# Recognizing a charged surface on a Macrococcus XRE family regulator

This site on an XRE family transcriptional regulator from Macrococcus mixes small nonpolar side chains and exposed loop backbone with charges of both signs. A binder must cover the nonpolar surface while compensating the polar groups it takes out of water. The binder here is an antibody Fv, and all structures and binding outcomes are computed rather than measured.

Target: MKKERYVKLRVALEERGIKHKEVADLIDVTVGTFSQKINRNKSNFTIDEAAAIAKHLNVTIDELFSD

Starting design: VH: QVQLVQSGAEVKKPGSSVKVSCKASGGSISEGQVSWVRQAPGQGLEWMGWIFLSFGLENYAQKFQGRVIITADESSNTAYMELNSLKSEDTAVYYCAKRWFDDDDDDDDDDSPWYEIWGQGTMVTVSS VL: DIVLTQTPLSLPVSLGDQASISCRSSQSLLLSNGNTLLHWYLQKPGQSPKLLIYKASNRASGVPDRFSGSGSGTDFTLKISRVEAEDLGVYFCSQTYPPDKITFGAGTKLELK

Predicted structure:
């Protein structure tokens, strides 16, 4: 079974008009690596990366990364 | 060009339900966001909720929480808004509005205007 | 809830006039990335709303350049440099500032004197 994408994160970015590159730069990864992580495509965010994203969006980790 | 065509006008009794459809053509209902907005006669616009179908997420205005259900059917390329427990103050024109963007996560360079595409509206009249 | 206050509620004009419509938000609509989530719509009688301006200053596709939007934070202005007959109707500002509630101003009716 394919792991669930981080759809809440994707929606939070779309609601704010935030580009994927802005977040990729924030956590010091390439846009391609960010894409793999947000889709759970054999990659995931570290806890520090998730915390940085949540802080940047002024929301909790649970609001973005929990099912 | 994406277009939205809504179902016809309805007359309902208090306490009943209405389900308004919003069919997309020229694009997929599942790409981007569909929002529902209503306008009572002589009044302003009131947001009811939205759906991101490809992400399986919806959000409702607190006023309508528990009474409104927003769904979509990708096979018929149609979004729906169902409003339950109708009251006379629910008499309004109901609009679907769409914000299109590419749901692929590899590229988000294109600007995505807020609610550029609107259906023609559906008049729902609630009277005893 | 974010309240949007439009002024004036009615704006009588002659064709060819410049028109200016204000929208004030009860809180800032500016995000940390510089996006300002304030939009302008025109609704003509018997029609659905039509997007004119999104994110305070971006003109939607097919909208004439006589329409311009400005402002950030809480104070926003829509300007029409030379009013034409097809510009008559009700103008709404709207905000989509997350997390949730979308709200609209009460509208400004642009009408002939």

Numbering is sequential along each chain. Binder residues carry VH or VL; all others belong to the target. Each mutant is made from the incumbent, the best design so far, and compared with it.

## VH D102L

Relative to the starting design, VH D102L is predicted to bind far better. The aspartate offers only a backbone hydrogen bond to R10. Leucine bonds through its backbone to E14 instead and lies against G17, I18 and K19, suggesting that this loop offers useful nonpolar surface. The mutant becomes the incumbent.

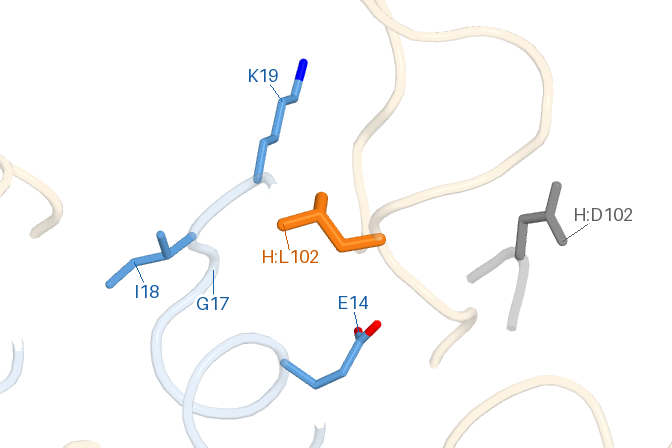
VH D102L beside E14, G17, I18 and K19, with the old side chain overlaid in gray, the new in orange and target residues in blue. Throughout, dashed lines are the polar contacts of just the one model drawn; the text counts only contacts that most of the models share.

## VH F55L

The VH F55L mutant's predicted affinity sinks far below the incumbent's. Phenylalanine spans R5, V7, R10 and V11, whereas the leucine mutant cannot be placed reliably on the target. A broad, flat ring probably covers this patch better, and phenylalanine stays.

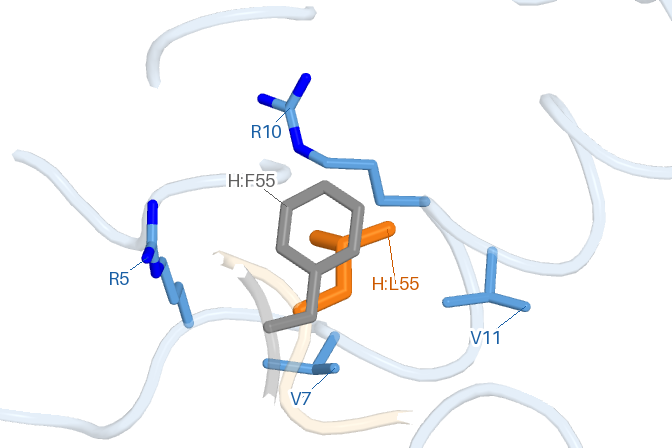
VH F55L with R5, V7, R10 and V11.

## VH D107W

If VH D107W is introduced, binding is expected to weaken sharply. The aspartate's backbone hydrogen bond to K19 disappears, and tryptophan finds no lasting partner. The bulky ring may change how the binder's loop lies. The edit is dropped.

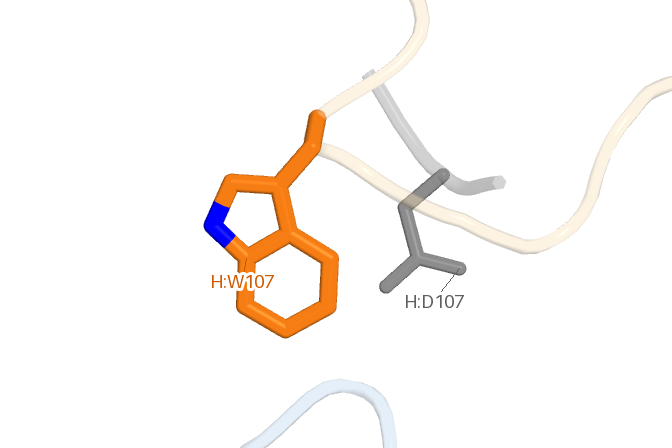
VH D107W, with the old binder laid onto the new pose.

## VH L102G and VH D103I

For VH L102G with VH D103I, the computed consequence is much worse binding. Glycine gives up leucine's contacts with E14 and G17 through K19 for a backbone bond to R10. Isoleucine only grazes R5 and R10, where aspartate meets K19 and H20 and bonds to the H20 backbone. Either loss could matter, and neither edit is kept.

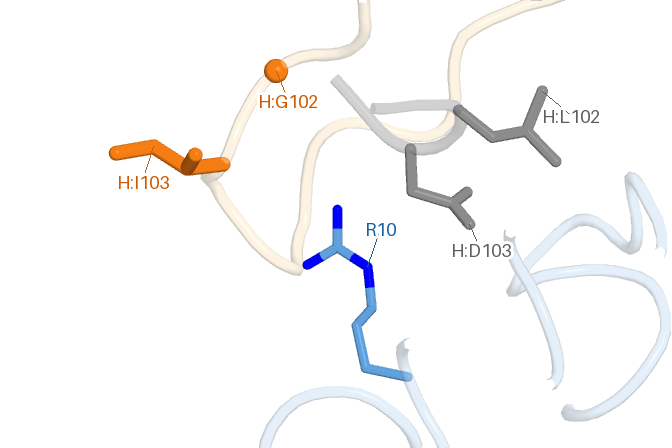
VH L102G and VH D103I overlaid on the old residues, near R10.

## VH L102D and VL S32T

Against the incumbent, VH L102D with VL S32T is predicted to bind far worse. Aspartate retains none of leucine's contacts, while threonine preserves serine's hydrogen bond to the H56 backbone and also rests against that residue. The contacts point to the VH edit, though this pair cannot isolate it. Both are discarded.

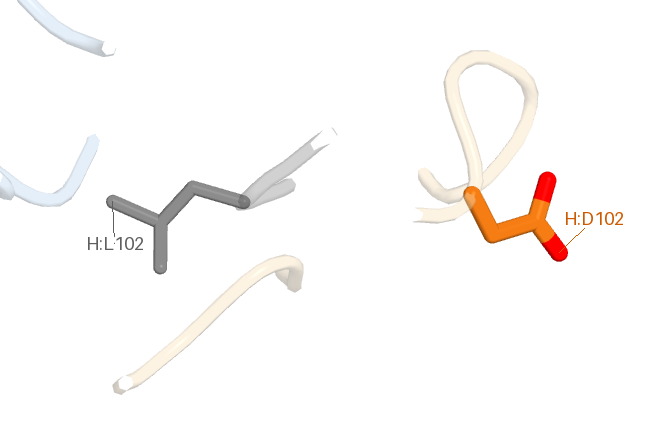
VH L102D, with the old binder superimposed on the new pose.

## VH L57M

The VH L57M mutant's modelled affinity rises above the incumbent's. Leucine reaches only V7, while methionine reaches V7, K8 and V11. Its longer, flexible chain seems to follow the helix face more closely. This mutant becomes the incumbent, carrying VH D102L with it.

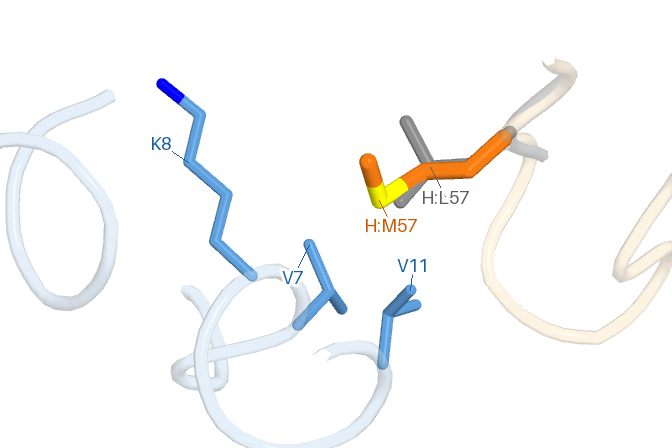
VH L57M with V7, K8 and V11.

## VH F55I

With VH F55I introduced, binding is expected to weaken greatly. The ring covers V7, R10 and V11 in the incumbent, but the isoleucine mutant has no dependable binding geometry. As with leucine, hydrophobicity alone appears insufficient, and the incumbent stands.

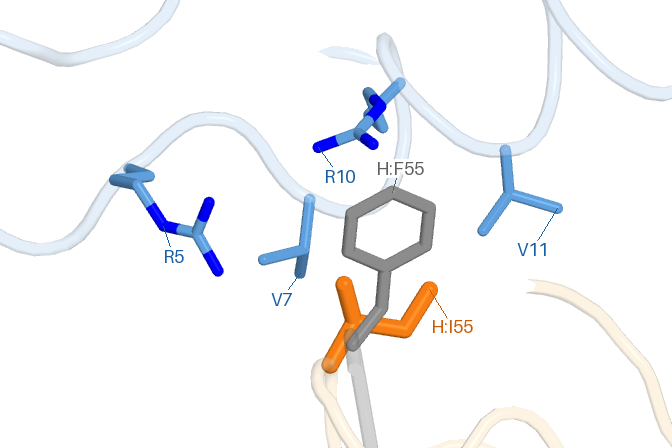
VH F55I with R5, V7, R10 and V11.

## VH D106N

For VH D106N, the prediction is that binding holds about level. Neither aspartate nor asparagine engages the target consistently, so the charge here seems to matter little. The edit is not carried forward.

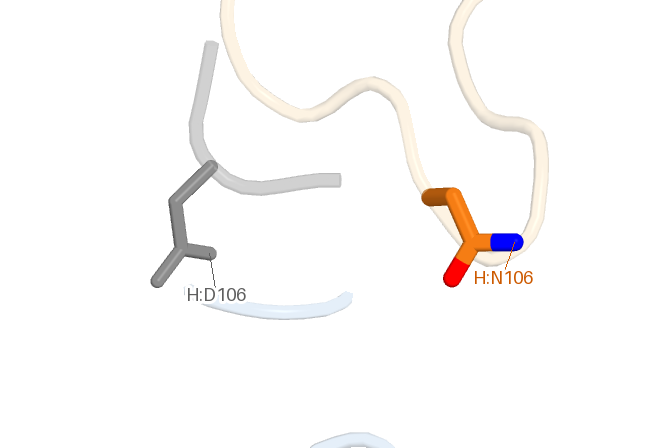
VH D106N, with the old binder laid onto the new pose.

## VL N33L and VL P98D

Relative to the incumbent, VL N33L with VL P98D is computed to bind far worse. Asparagine touches I18 and hydrogen-bonds to E22; leucine meets I18, L26 and H56 but cannot supply that bond. Aspartate loses proline's contacts with E15 and R16. The binder also shifts, and VH R99 and VH L102 lose their bonds to E14. The two effects cannot be separated, and both edits are dropped.

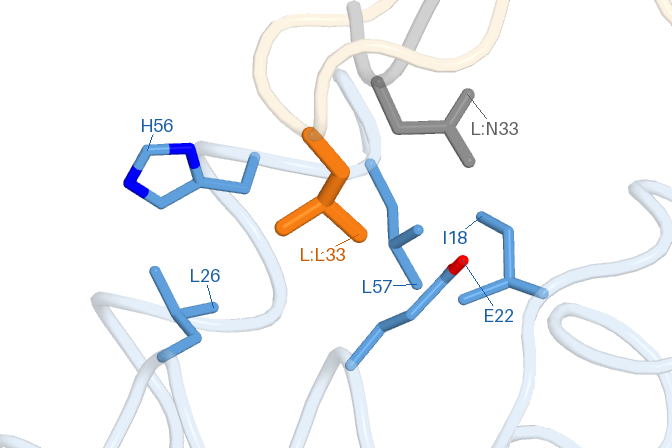
VL N33L with I18, E22, L26 and H56.

## VH L102Y

The VH L102Y mutant's predicted affinity falls far below the incumbent's. Leucine fits against G17 and I18 with its backbone bonded to E14, whereas tyrosine merely brushes R10. The large, rigid ring probably cannot occupy the same niche. Leucine stays.

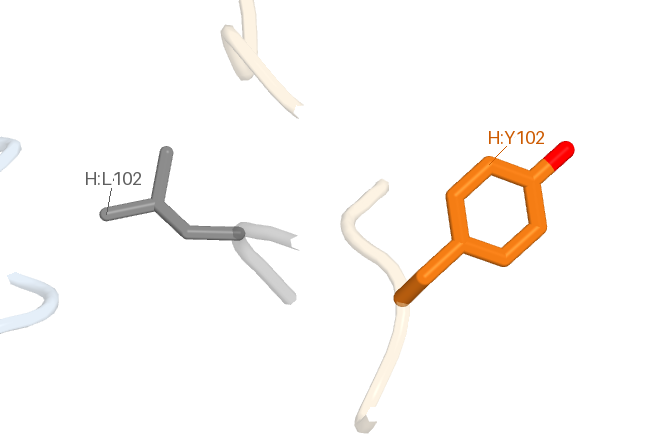
VH L102Y, with the old binder superimposed on the new pose.

## VH D103S

If VH D103S is introduced, binding is expected to stay about the same. In this incumbent the aspartate only skims K19, and serine does likewise. New contacts elsewhere, VH L102 with E14 and VH D106 with V31, bring no evident advantage. The incumbent is unchanged.

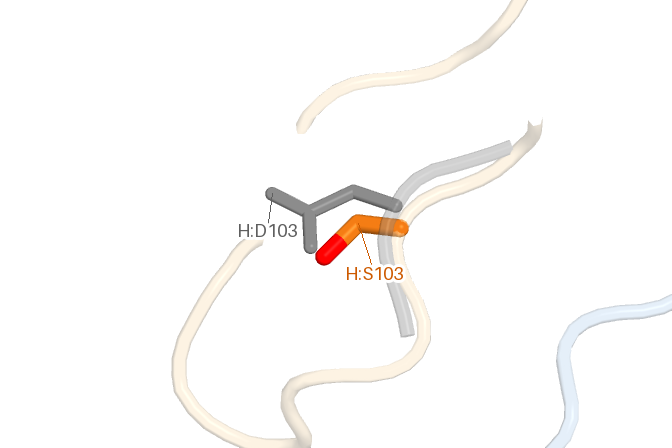
Close-up of VH D103S.

## VL N33L and VL L37F

Pairing VL N33L with VL L37F makes modelled binding much worse. In the incumbent, VL N33 meets I18 and bonds to E22, while VL L37 lies at the fringe of E15 and R16. The mutant's placement is too uncertain to read contacts from, so loss of the E22 bond is only a possible cause. Neither edit is kept.

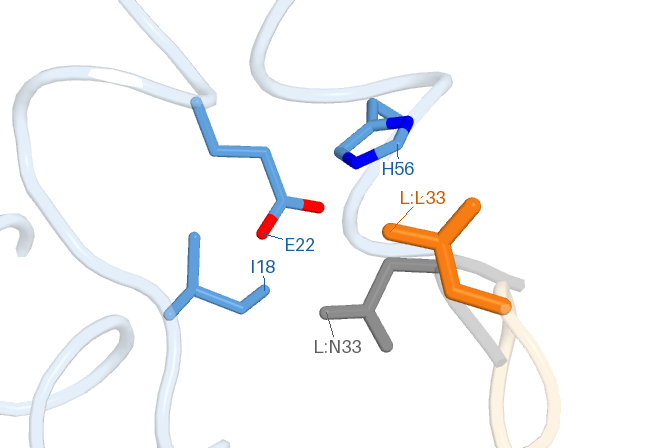
VL N33L with I18, E22 and H56.

## VH F55Y and VH D103N

Compared with the incumbent, VH F55Y with VH D103N is predicted to bind better. Tyrosine keeps the ring's contacts with V7, R10 and V11 and adds E4. Where aspartate only skims K19, asparagine hydrogen-bonds to E14 and the backbones of I18 and H20, and settles against K19 and H20.

An amide can donate hydrogen bonds that a carboxylate cannot, which may suit the acidic E14, but neither edit is tested alone. Both enter the incumbent.

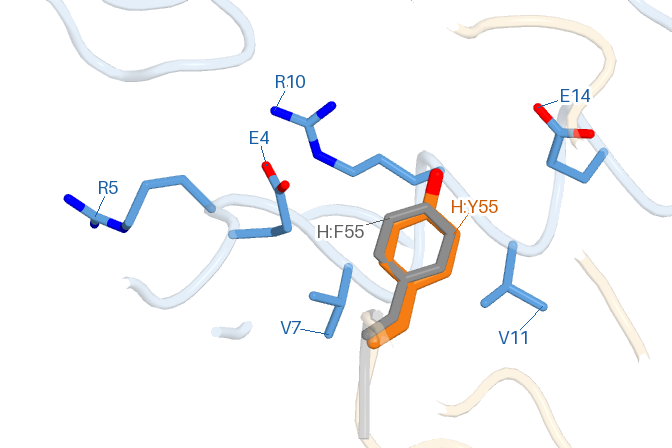
VH F55Y with E4, R5, V7, R10, V11 and E14.

## VH L102D

The VH L102D mutant's computed affinity drops far below the incumbent's. Aspartate trades leucine's E14 bond and its cover of G17, I18 and K19 for a backbone bond to K19, and neighboring VH N103 loses part of its network. Made alone, this reversal supports the inference that leucine seats this stretch of the binder. Leucine is retained.

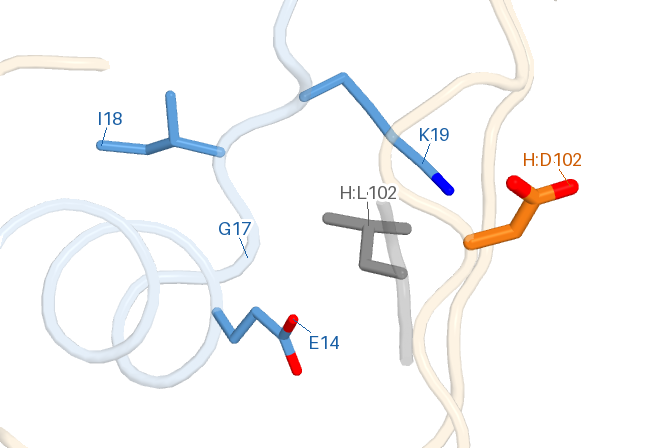
VH L102D with E14, G17, I18 and K19.

## VH D108I

If VH D108I is introduced, binding is expected to weaken. Both residues bond to K19 through their backbones, so the contacts do not explain the decline. Lost attraction to the lysine is one possibility. Aspartate stays.

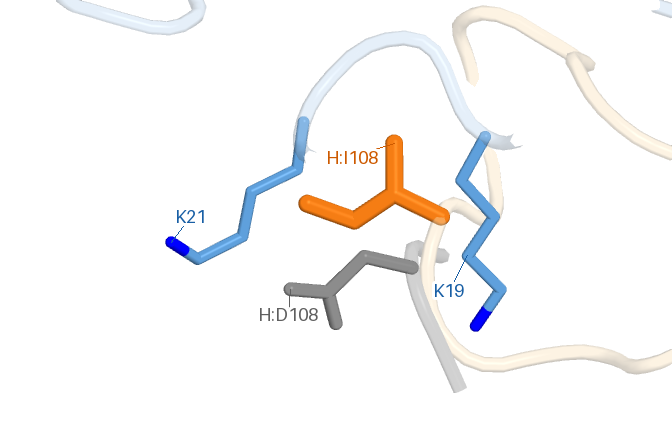
VH D108I with K19 and K21.

## VH F101I and VL L31Q

For VH F101I with VL L31Q, the predicted consequence is a large loss of binding. In the incumbent, phenylalanine rests on E14 and leucine on R16, plausibly along the hydrocarbon stems of those charged side chains. The mutant yields no trustworthy complex, and neither edit can be singled out. Both are dropped.

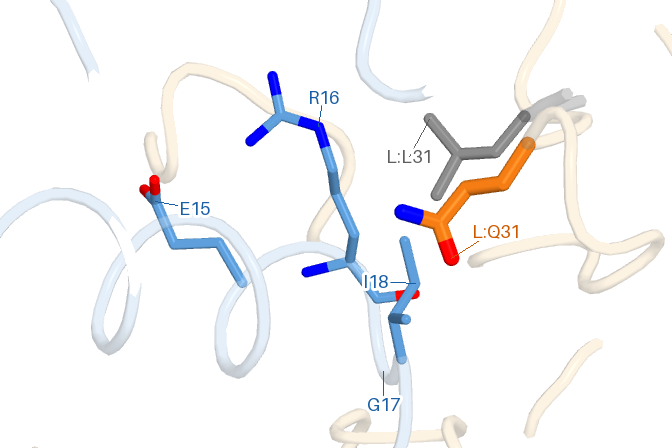
VL L31Q laid onto the earlier pose, with E15, R16, G17 and I18.

## The resulting design

The best design overall carries VH F55Y, VH L57M, VH D102L and VH D103N. It is predicted to bind far better than the start, and its interface is modelled with confidence.

Final design: VH: QVQLVQSGAEVKKPGSSVKVSCKASGGSISEGQVSWVRQAPGQGLEWMGWIFLSYGMENYAQKFQGRVIITADESSNTAYMELNSLKSEDTAVYYCAKRWFLNDDDDDDDDSPWYEIWGQGTMVTVSS VL: DIVLTQTPLSLPVSLGDQASISCRSSQSLLLSNGNTLLHWYLQKPGQSPKLLIYKASNRASGVPDRFSGSGSGTDFTLKISRVEAEDLGVYFCSQTYPPDKITFGAGTKLELK

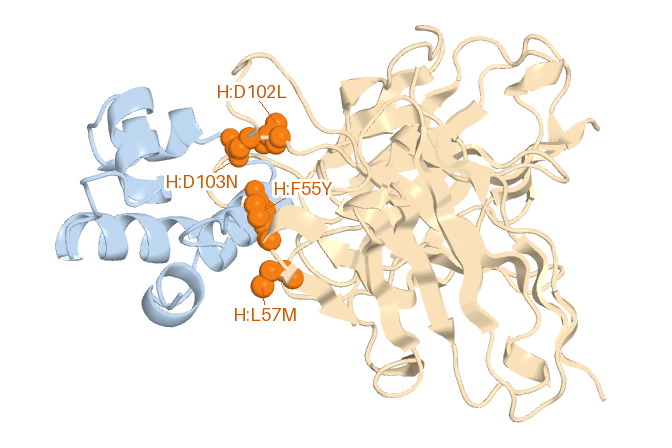
The final complex, with the target pale blue, the binder pale orange and the changed side chains as orange spheres.

## What this target wants

Over the helix face at V7, R10 and V11, the predictions favor an aromatic ring at VH 55 and a flexible methionine at VH 57, alongside VH W50 and VH F52. Against the G17 to K19 loop they strongly favor a medium-sized aliphatic side chain, leucine, at VH 102. An amide at VH 103 appears to suit E14 and the nearby backbone, though its benefit is seen only together with VH Y55.

On the weaker evidence of paired edits, they favor keeping a hydrogen-bond donor at VL 33 for E22, and the nonpolar VH F101, VL L31 and VL P98 over E14 through R16.

The changes to avoid are branched aliphatics at VH 55, aspartate, tyrosine and probably glycine at VH 102, and bulky hydrophobes in place of VH D107 or VH D108. Added hydrophobicity seems to help predicted binding only where its shape matches the target surface.